# Nanobody designs against CEMIP

The target is a segment of human CEMIP (UniProt Q8WUJ3).

Target sequence: NDFAYIEVDGKKYPSSEDGIQVVVIDGNQGRVVSHTSFRNSILQGIPWQLFNYVATIPDNSIVLMASKGRYVSRGPWTRVLEKLGADRGLKLKEQMAFVGFKGSFRPIWVTLDTEDHKAKIFQVVPIPVVKKKKL

Starting nanobody, numbered sequentially rather than by an antibody scheme: QVQLVESGGGLVQPGGSLRLSCAASGFTFSSYDMTWVRQAPGKGPEWIAYIYSGGDTMEDDSTKGRFTISRDNAKNTLYLQMTSLKPEDTALYYCARGFSEWSPFDYRGPGTQVTVSS

The two are predicted to dock like this:
Amino acid sequence: NDFAYIEVDGKKYPSSEDGIQVVVIDGNQGRVVSHTSFRNSILQGIPWQLFNYVATIPDNSIVLMASKGRYVSRGPWTRVLEKLGADRGLKLKEQMAFVGFKGSFRPIWVTLDTEDHKAKIFQVVPIPVVKKKKL
Amino acid sequence: QVQLVESGGGLVQPGGSLRLSCAASGFTFSSYDMTWVRQAPGKGPEWIAYIYSGGDTMEDDSTKGRFTISRDNAKNTLYLQMTSLKPEDTALYYCARGFSEWSPFDYRGPGTQVTVSS
């Protein structure tokens, strides 16, 4: 039922609350530097906690996001996906998985999968000086 | 100093219309996304509509077709046109600044009361 996690190079980052979980990876070294969750009460309305968190992510970071349970699939928080490289205007379904990037360009590996039953991404991300990374 | 000041609320009969305004100062208005949110007593905040700096919009389905967000960058003003108002639209309506760049701070106004009663 709550089969939702993010996996990076074999290590799993599970989520305990319905909402959106976020894992941040340093794009220079490929190392996970942060794992954070945002519950639905934060995602409703204007989600300043999420906005502020993403604002502090360093440039050249790989940002992984995944839904857990019944999450808030609409509203201003989805602008974060666009700022991290998702296409504007995409409609999120009951589940989502996302591999994004914070930086001045949009890598070709930026990917959003959204489905009513299960959303899953498997991605190898090239890191020039560090190992590959996957969702 | 960033300021957002809402106006245009008031008492209106069901089926009526109101146009809310949000006067912005203290920042480059045209560079920021903007949004309207409402909150009724005893309820959590409810997002209504979001407008990108470039003018594209994102609206909630529950008010779709009745409420229209717009902006006038020359006047530094955000608008919400409300029509076919219902008693359940009674709430405090406030505007807020959204993303423009990766700013760590956001701002909202004090709000304007809309009361719809029969």

All structures and effects described here come from computation, and none was measured in an experiment.

Design 1. Glu59→Arg/Ser100→Thr in the starting nanobody leaves predicted binding about the same, so the start remains the running best. Binder residue 59 hydrogen-bonds to target Arg74 through the backbone, which may explain why the bond survives the charge reversal. Thr100 loses the backbone hydrogen bond of Ser100 to target Lys83. New packing elsewhere, including binder Phe99 against that lysine, may compensate.

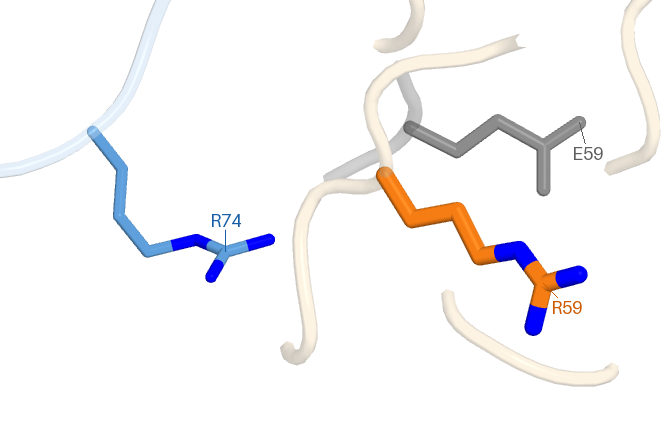
Glu59→Arg beside target Arg74, with the old side chain in gray, the new one in orange and the target in blue. Throughout, dashed lines are the polar contacts of just the one model drawn; some don't hold up in repeat predictions, and the text doesn't count them.

Design 2. Glu59→Arg/Gly98→Asp/Ser103→Gly is predicted to impair binding and is discarded. The nanobody cannot be placed reliably on the target, so contacts offer no explanation. Neither Gly98 nor Ser103 has a stable target contact beforehand, but removing one glycine and adding another could alter the shape of the binder's CDR3 loop.

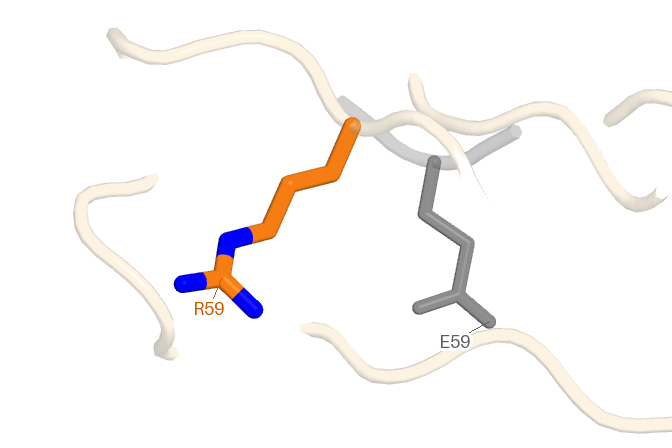
Glu59→Arg, with no target residue near enough to show.

Design 3. For Phe99→Trp/Pro104→Tyr/Tyr107→Val the predicted effect is positive, and this design becomes the running best. Trp99 keeps the contacts of phenylalanine with target Phe51, Arg79 and Val80 and adds Val54, Ala55 and Lys83. Its larger ring plausibly covers more of this helical surface, where nonpolar side chains lie beside the aliphatic stems of arginine and lysine. Tyr104 makes a backbone hydrogen bond to target Asn52, which proline only grazes, while residue 107 stays at the edge of target Trp48. Binder Glu101 gains a salt bridge to target Lys83, and binder Trp102 gives up the three contacts that Trp99 acquires. The tryptophan's share of the gain cannot be separated from that of the other replacements.

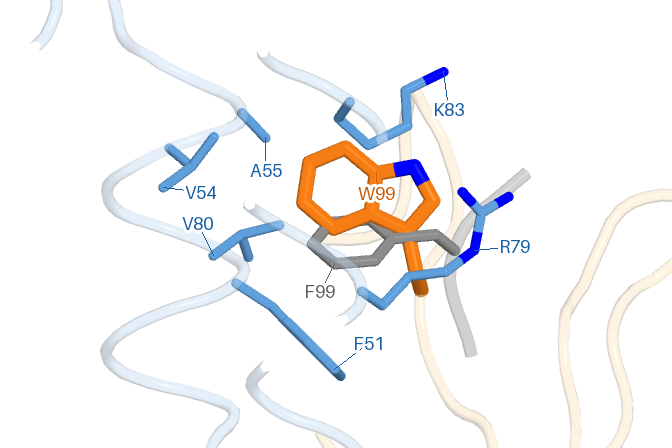
Phe99→Trp among target Phe51, Val54, Ala55, Arg79, Val80 and Lys83.

Design 4. Thr35→Ile/Met58→Val is expected to hurt, though with some doubt, and is not kept. Ile35 retains the contact of threonine with target Ile46 and adds Pro76. Val58 trades light contacts with target Gly75, Pro76 and Thr78 for an equally light one with Arg74, while binder Trp47 gains contacts with target Gln44 and Arg74. These changes are mostly gains and do not explain the probable decline.

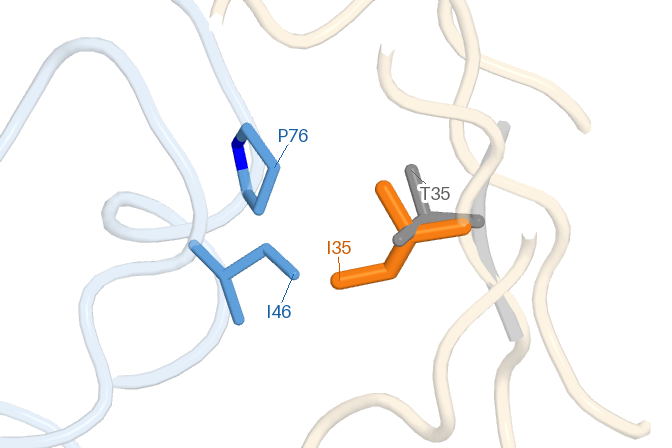
Thr35→Ile with target Ile46 and Pro76.

Design 5. Tyr32→His/Trp102→Lys/Val107→Tyr has a neutral predicted effect, and the running best stands. Binder residue 32 has no stable target contact in either form, Lys102 only brushes target Ala55, and Tyr107 loses a marginal contact with target Trp48. All three positions appear peripheral in this design.

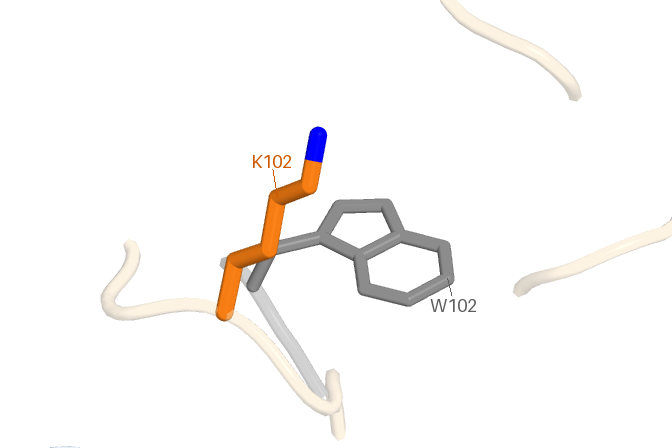
Trp102→Lys, with no target residue within drawing range.

Design 6. Ser31→Asp/Thr35→Met is predicted to strengthen binding, and both replacements are carried forward. Met35 lies against target Ile46 and Pro76, whereas threonine reaches only Ile46. A flexible nonpolar chain seems well suited to these hydrophobic loop residues, although isoleucine reaches the same pair in design 4, so reach alone is an incomplete explanation. Asp31, like serine, has no lasting target contact, but it could contribute through longer-range attraction to this basic site.

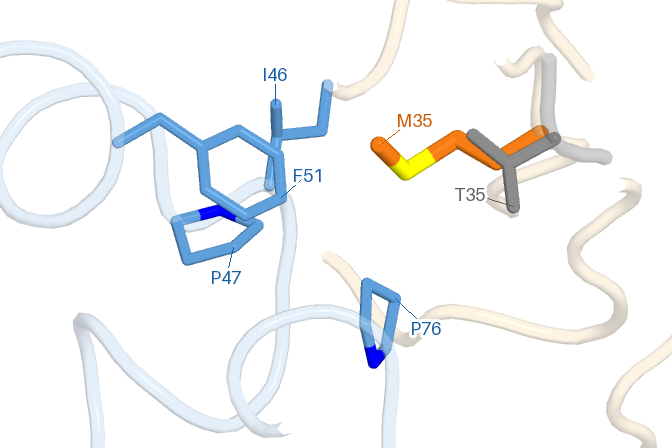
Thr35→Met with target Ile46, Pro47, Phe51 and Pro76.

Design 7. With Met35→Ile/Gly54→Ser/Trp102→Lys, predicted binding is essentially unchanged, and design 6 remains the running best. Ile35 keeps target Pro76, but both it and binder Tyr94 lose contact with target Ile46. Ser54 comes just within reach of target Arg88, and Lys102 loses a faint contact with target Ala55. A new hydrogen bond from binder Asp106 to target Asn52 may offset the lost packing.

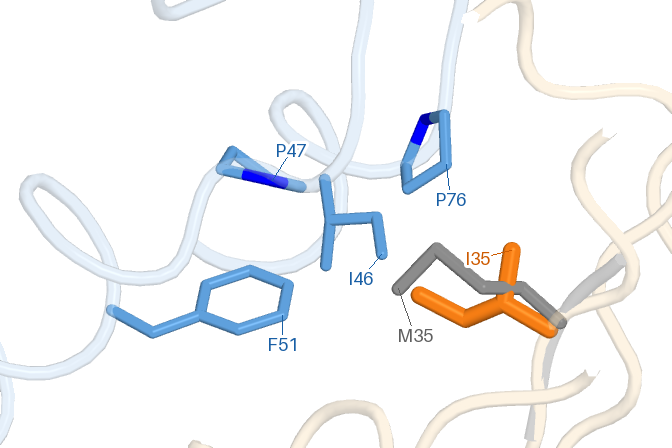
Met35→Ile with target Ile46, Pro47, Phe51 and Pro76.

Design 8. Tyr32→His/Met35→Leu/Trp102→Lys is expected neither to help nor to hurt and is not adopted. Leu35 rests on target Pro76 but no longer on Ile46, while His32 and Lys102 remain peripheral. Target Arg74 loses its hydrogen bond with binder Glu59 and its salt bridge with binder Asp61. In possible compensation, binder Ser103 engages target Asn52 and Ala55, and binder Asp106 meets target Ile46.

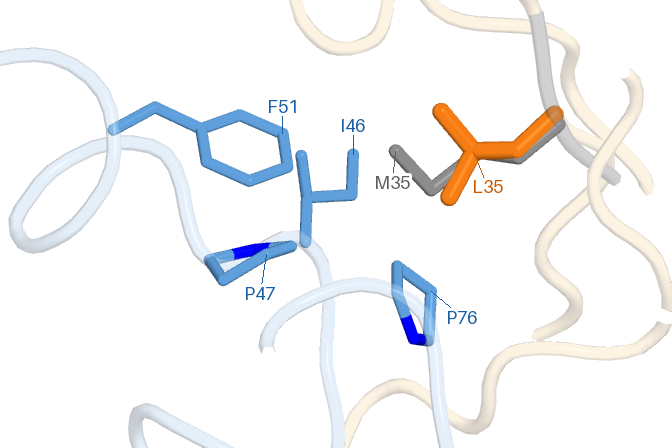
Met35→Leu with target Ile46, Pro47, Phe51 and Pro76.

Design 9. Met35→Ile/Phe105→His makes no clear difference to predicted binding, so the running best is retained. Ile35 holds neither of the contacts made by methionine, and residue 105 has no stable target partner before or after. Binder Tyr94 and Asp106 lose their packing against target Ile46 and Trp48, respectively. Binder Pro45 now meets target Ile46, and binder Trp47 hydrogen-bonds to the backbone of target Gln44, which may balance these losses.

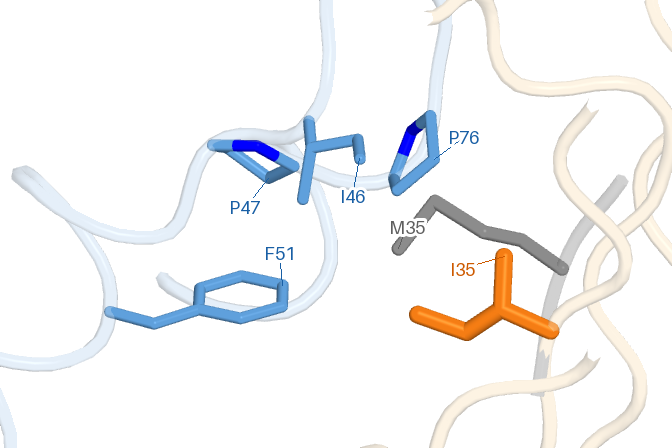
Met35→Ile shown alongside target Ile46, Pro47, Phe51 and Pro76.

Design 10. The predicted effect of Tyr32→His/Gly54→Ser/Glu59→Arg/Phe105→His/Val107→Tyr is negative, and the set is dropped. Arg59 loses the backbone hydrogen bond to target Arg74, and binder Trp99 loses contact with target Ala55. However, Ser54 gains a hydrogen bond to target Arg88, and binder Tyr50 and Trp99 each gain one to target Arg79. Binder residues 32, 105 and 107 still have no stable target contact. The added hydrogen bonds bring no net benefit, and the decline cannot be assigned to any one replacement.

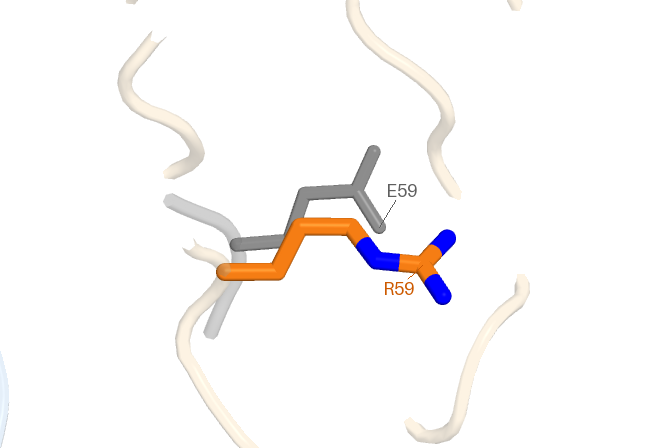
Glu59→Arg, with no target residue close enough to appear.

Design 11. Met35→Ile alone is predicted to weaken binding, so methionine stays. Both side chains lie against target Ile46 and Pro76. Binder Tyr94 loses its contact with target Ile46, but it also does so in the neutral designs 7 and 9. The shorter, β-branched isoleucine may fit this patch less well than methionine, a cost that the accompanying replacements could mask in those designs.

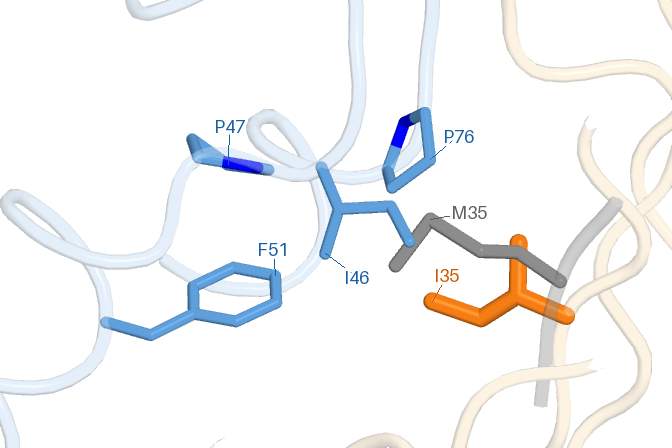
Met35→Ile and the nearby target residues Ile46, Pro47, Phe51 and Pro76.

Design 12. Ser53→Asp/Gly54→Ser/Glu59→Arg/Trp102→Lys is predicted to improve binding and gives the new running best. Asp53 and Ser54 make new, glancing contacts with target Arg79 and Arg88, respectively, and Lys102 brushes target Asn52 as well as Ala55. Target Asn52 also gains packing from binder Ser103 and a backbone hydrogen bond with binder Tyr104. Target Arg74 loses its bonds to binder residues 59 and 61. Asp53 is the only replacement not seen earlier, and a negative charge near target Arg79 is plausibly favorable, but its effect is not isolated.

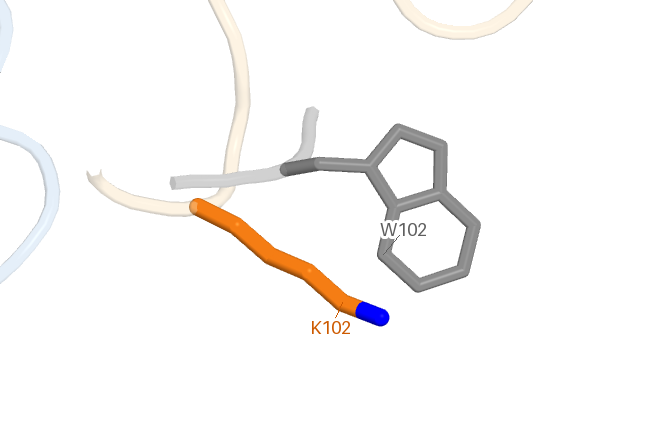
Trp102→Lys, with no target residue near enough to draw.

Design 13. Tyr32→His/Phe105→Arg/Val107→Tyr is expected to hurt and is set aside. None of these positions has a stable target contact before or after, and the only loss is the packing of binder Ser103 against target Asn52. The cause may be indirect: arginine could disturb the CDR3 conformation or add unfavorable positive charge near a basic surface.

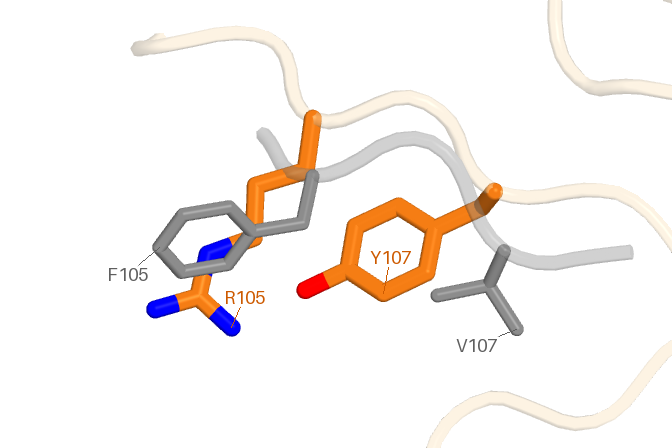
Phe105→Arg/Val107→Tyr, with no target residue in drawing range.

Design 14. Tyr32→His/Met35→Ile/Phe105→His leaves predicted binding at about the same level, and the running best is unchanged. Ile35 keeps target Pro76 and loses Ile46, while His32 and His105 make no lasting target contact. The salt bridge between binder Asp61 and target Arg74 returns and may make up for the lost packing.

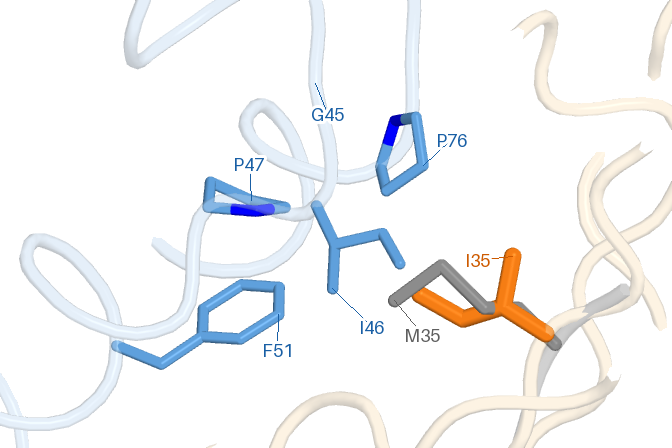
Met35→Ile with target Gly45, Ile46, Pro47, Phe51 and Pro76.

Design 12 is the best overall and combines the replacements of designs 3, 6 and 12. Its predicted binding is far better than that of the start, and its interface is modelled with moderate confidence.

Final sequence: QVQLVESGGGLVQPGGSLRLSCAASGFTFSDYDMMWVRQAPGKGPEWIAYIYDSGDTMRDDSTKGRFTISRDNAKNTLYLQMTSLKPEDTALYYCARGWSEKSYFDVRGPGTQVTVSS

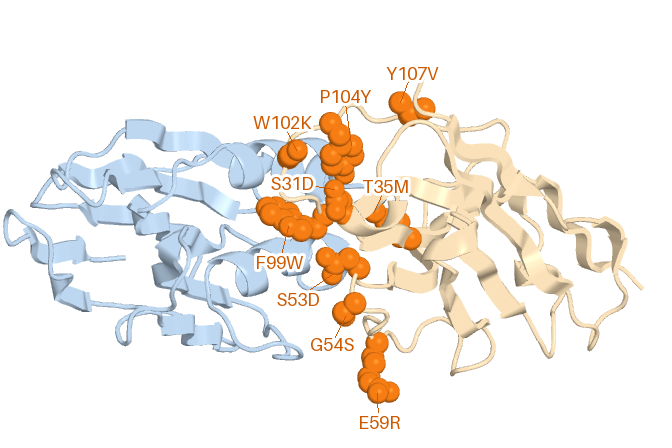
The final complex, with the target in pale blue, the binder in pale orange and the side chains that differ from the start as orange spheres.

For this target, the predictions favor a hydrophobic center bordered by acidic side chains. The favored binder has a large aromatic residue, Trp99, spanning target Phe51, Val54, Ala55, Arg79, Val80 and Lys83. It also has a flexible nonpolar residue, Met35, against target Ile46 and Pro76. Binder Val37 and Ala96 add packing on target Ile46, and binder Trp47, Tyr50 and Met58 surround target Pro76. In CDR3, Ser103, Tyr104 and Asp106 cover target Trp48 and Asn52.

Around this center, binder Asp33, Asp56, Asp60 and Glu101 form modelled salt bridges with target Arg79, Arg88, Arg74 and Lys83, respectively, and binder Tyr52 hydrogen-bonds to target Glu82. These positions are never varied, so their importance is inferred from the structure alone.

The predictions disfavor isoleucine as a lone replacement for Met35, the only replacement tested by itself. They also suggest caution with Gly98→Asp, Ser103→Gly and Phe105→Arg, which occur only in combinations expected to hurt. CDR3 residues that do not touch the target may still matter for positioning those that do.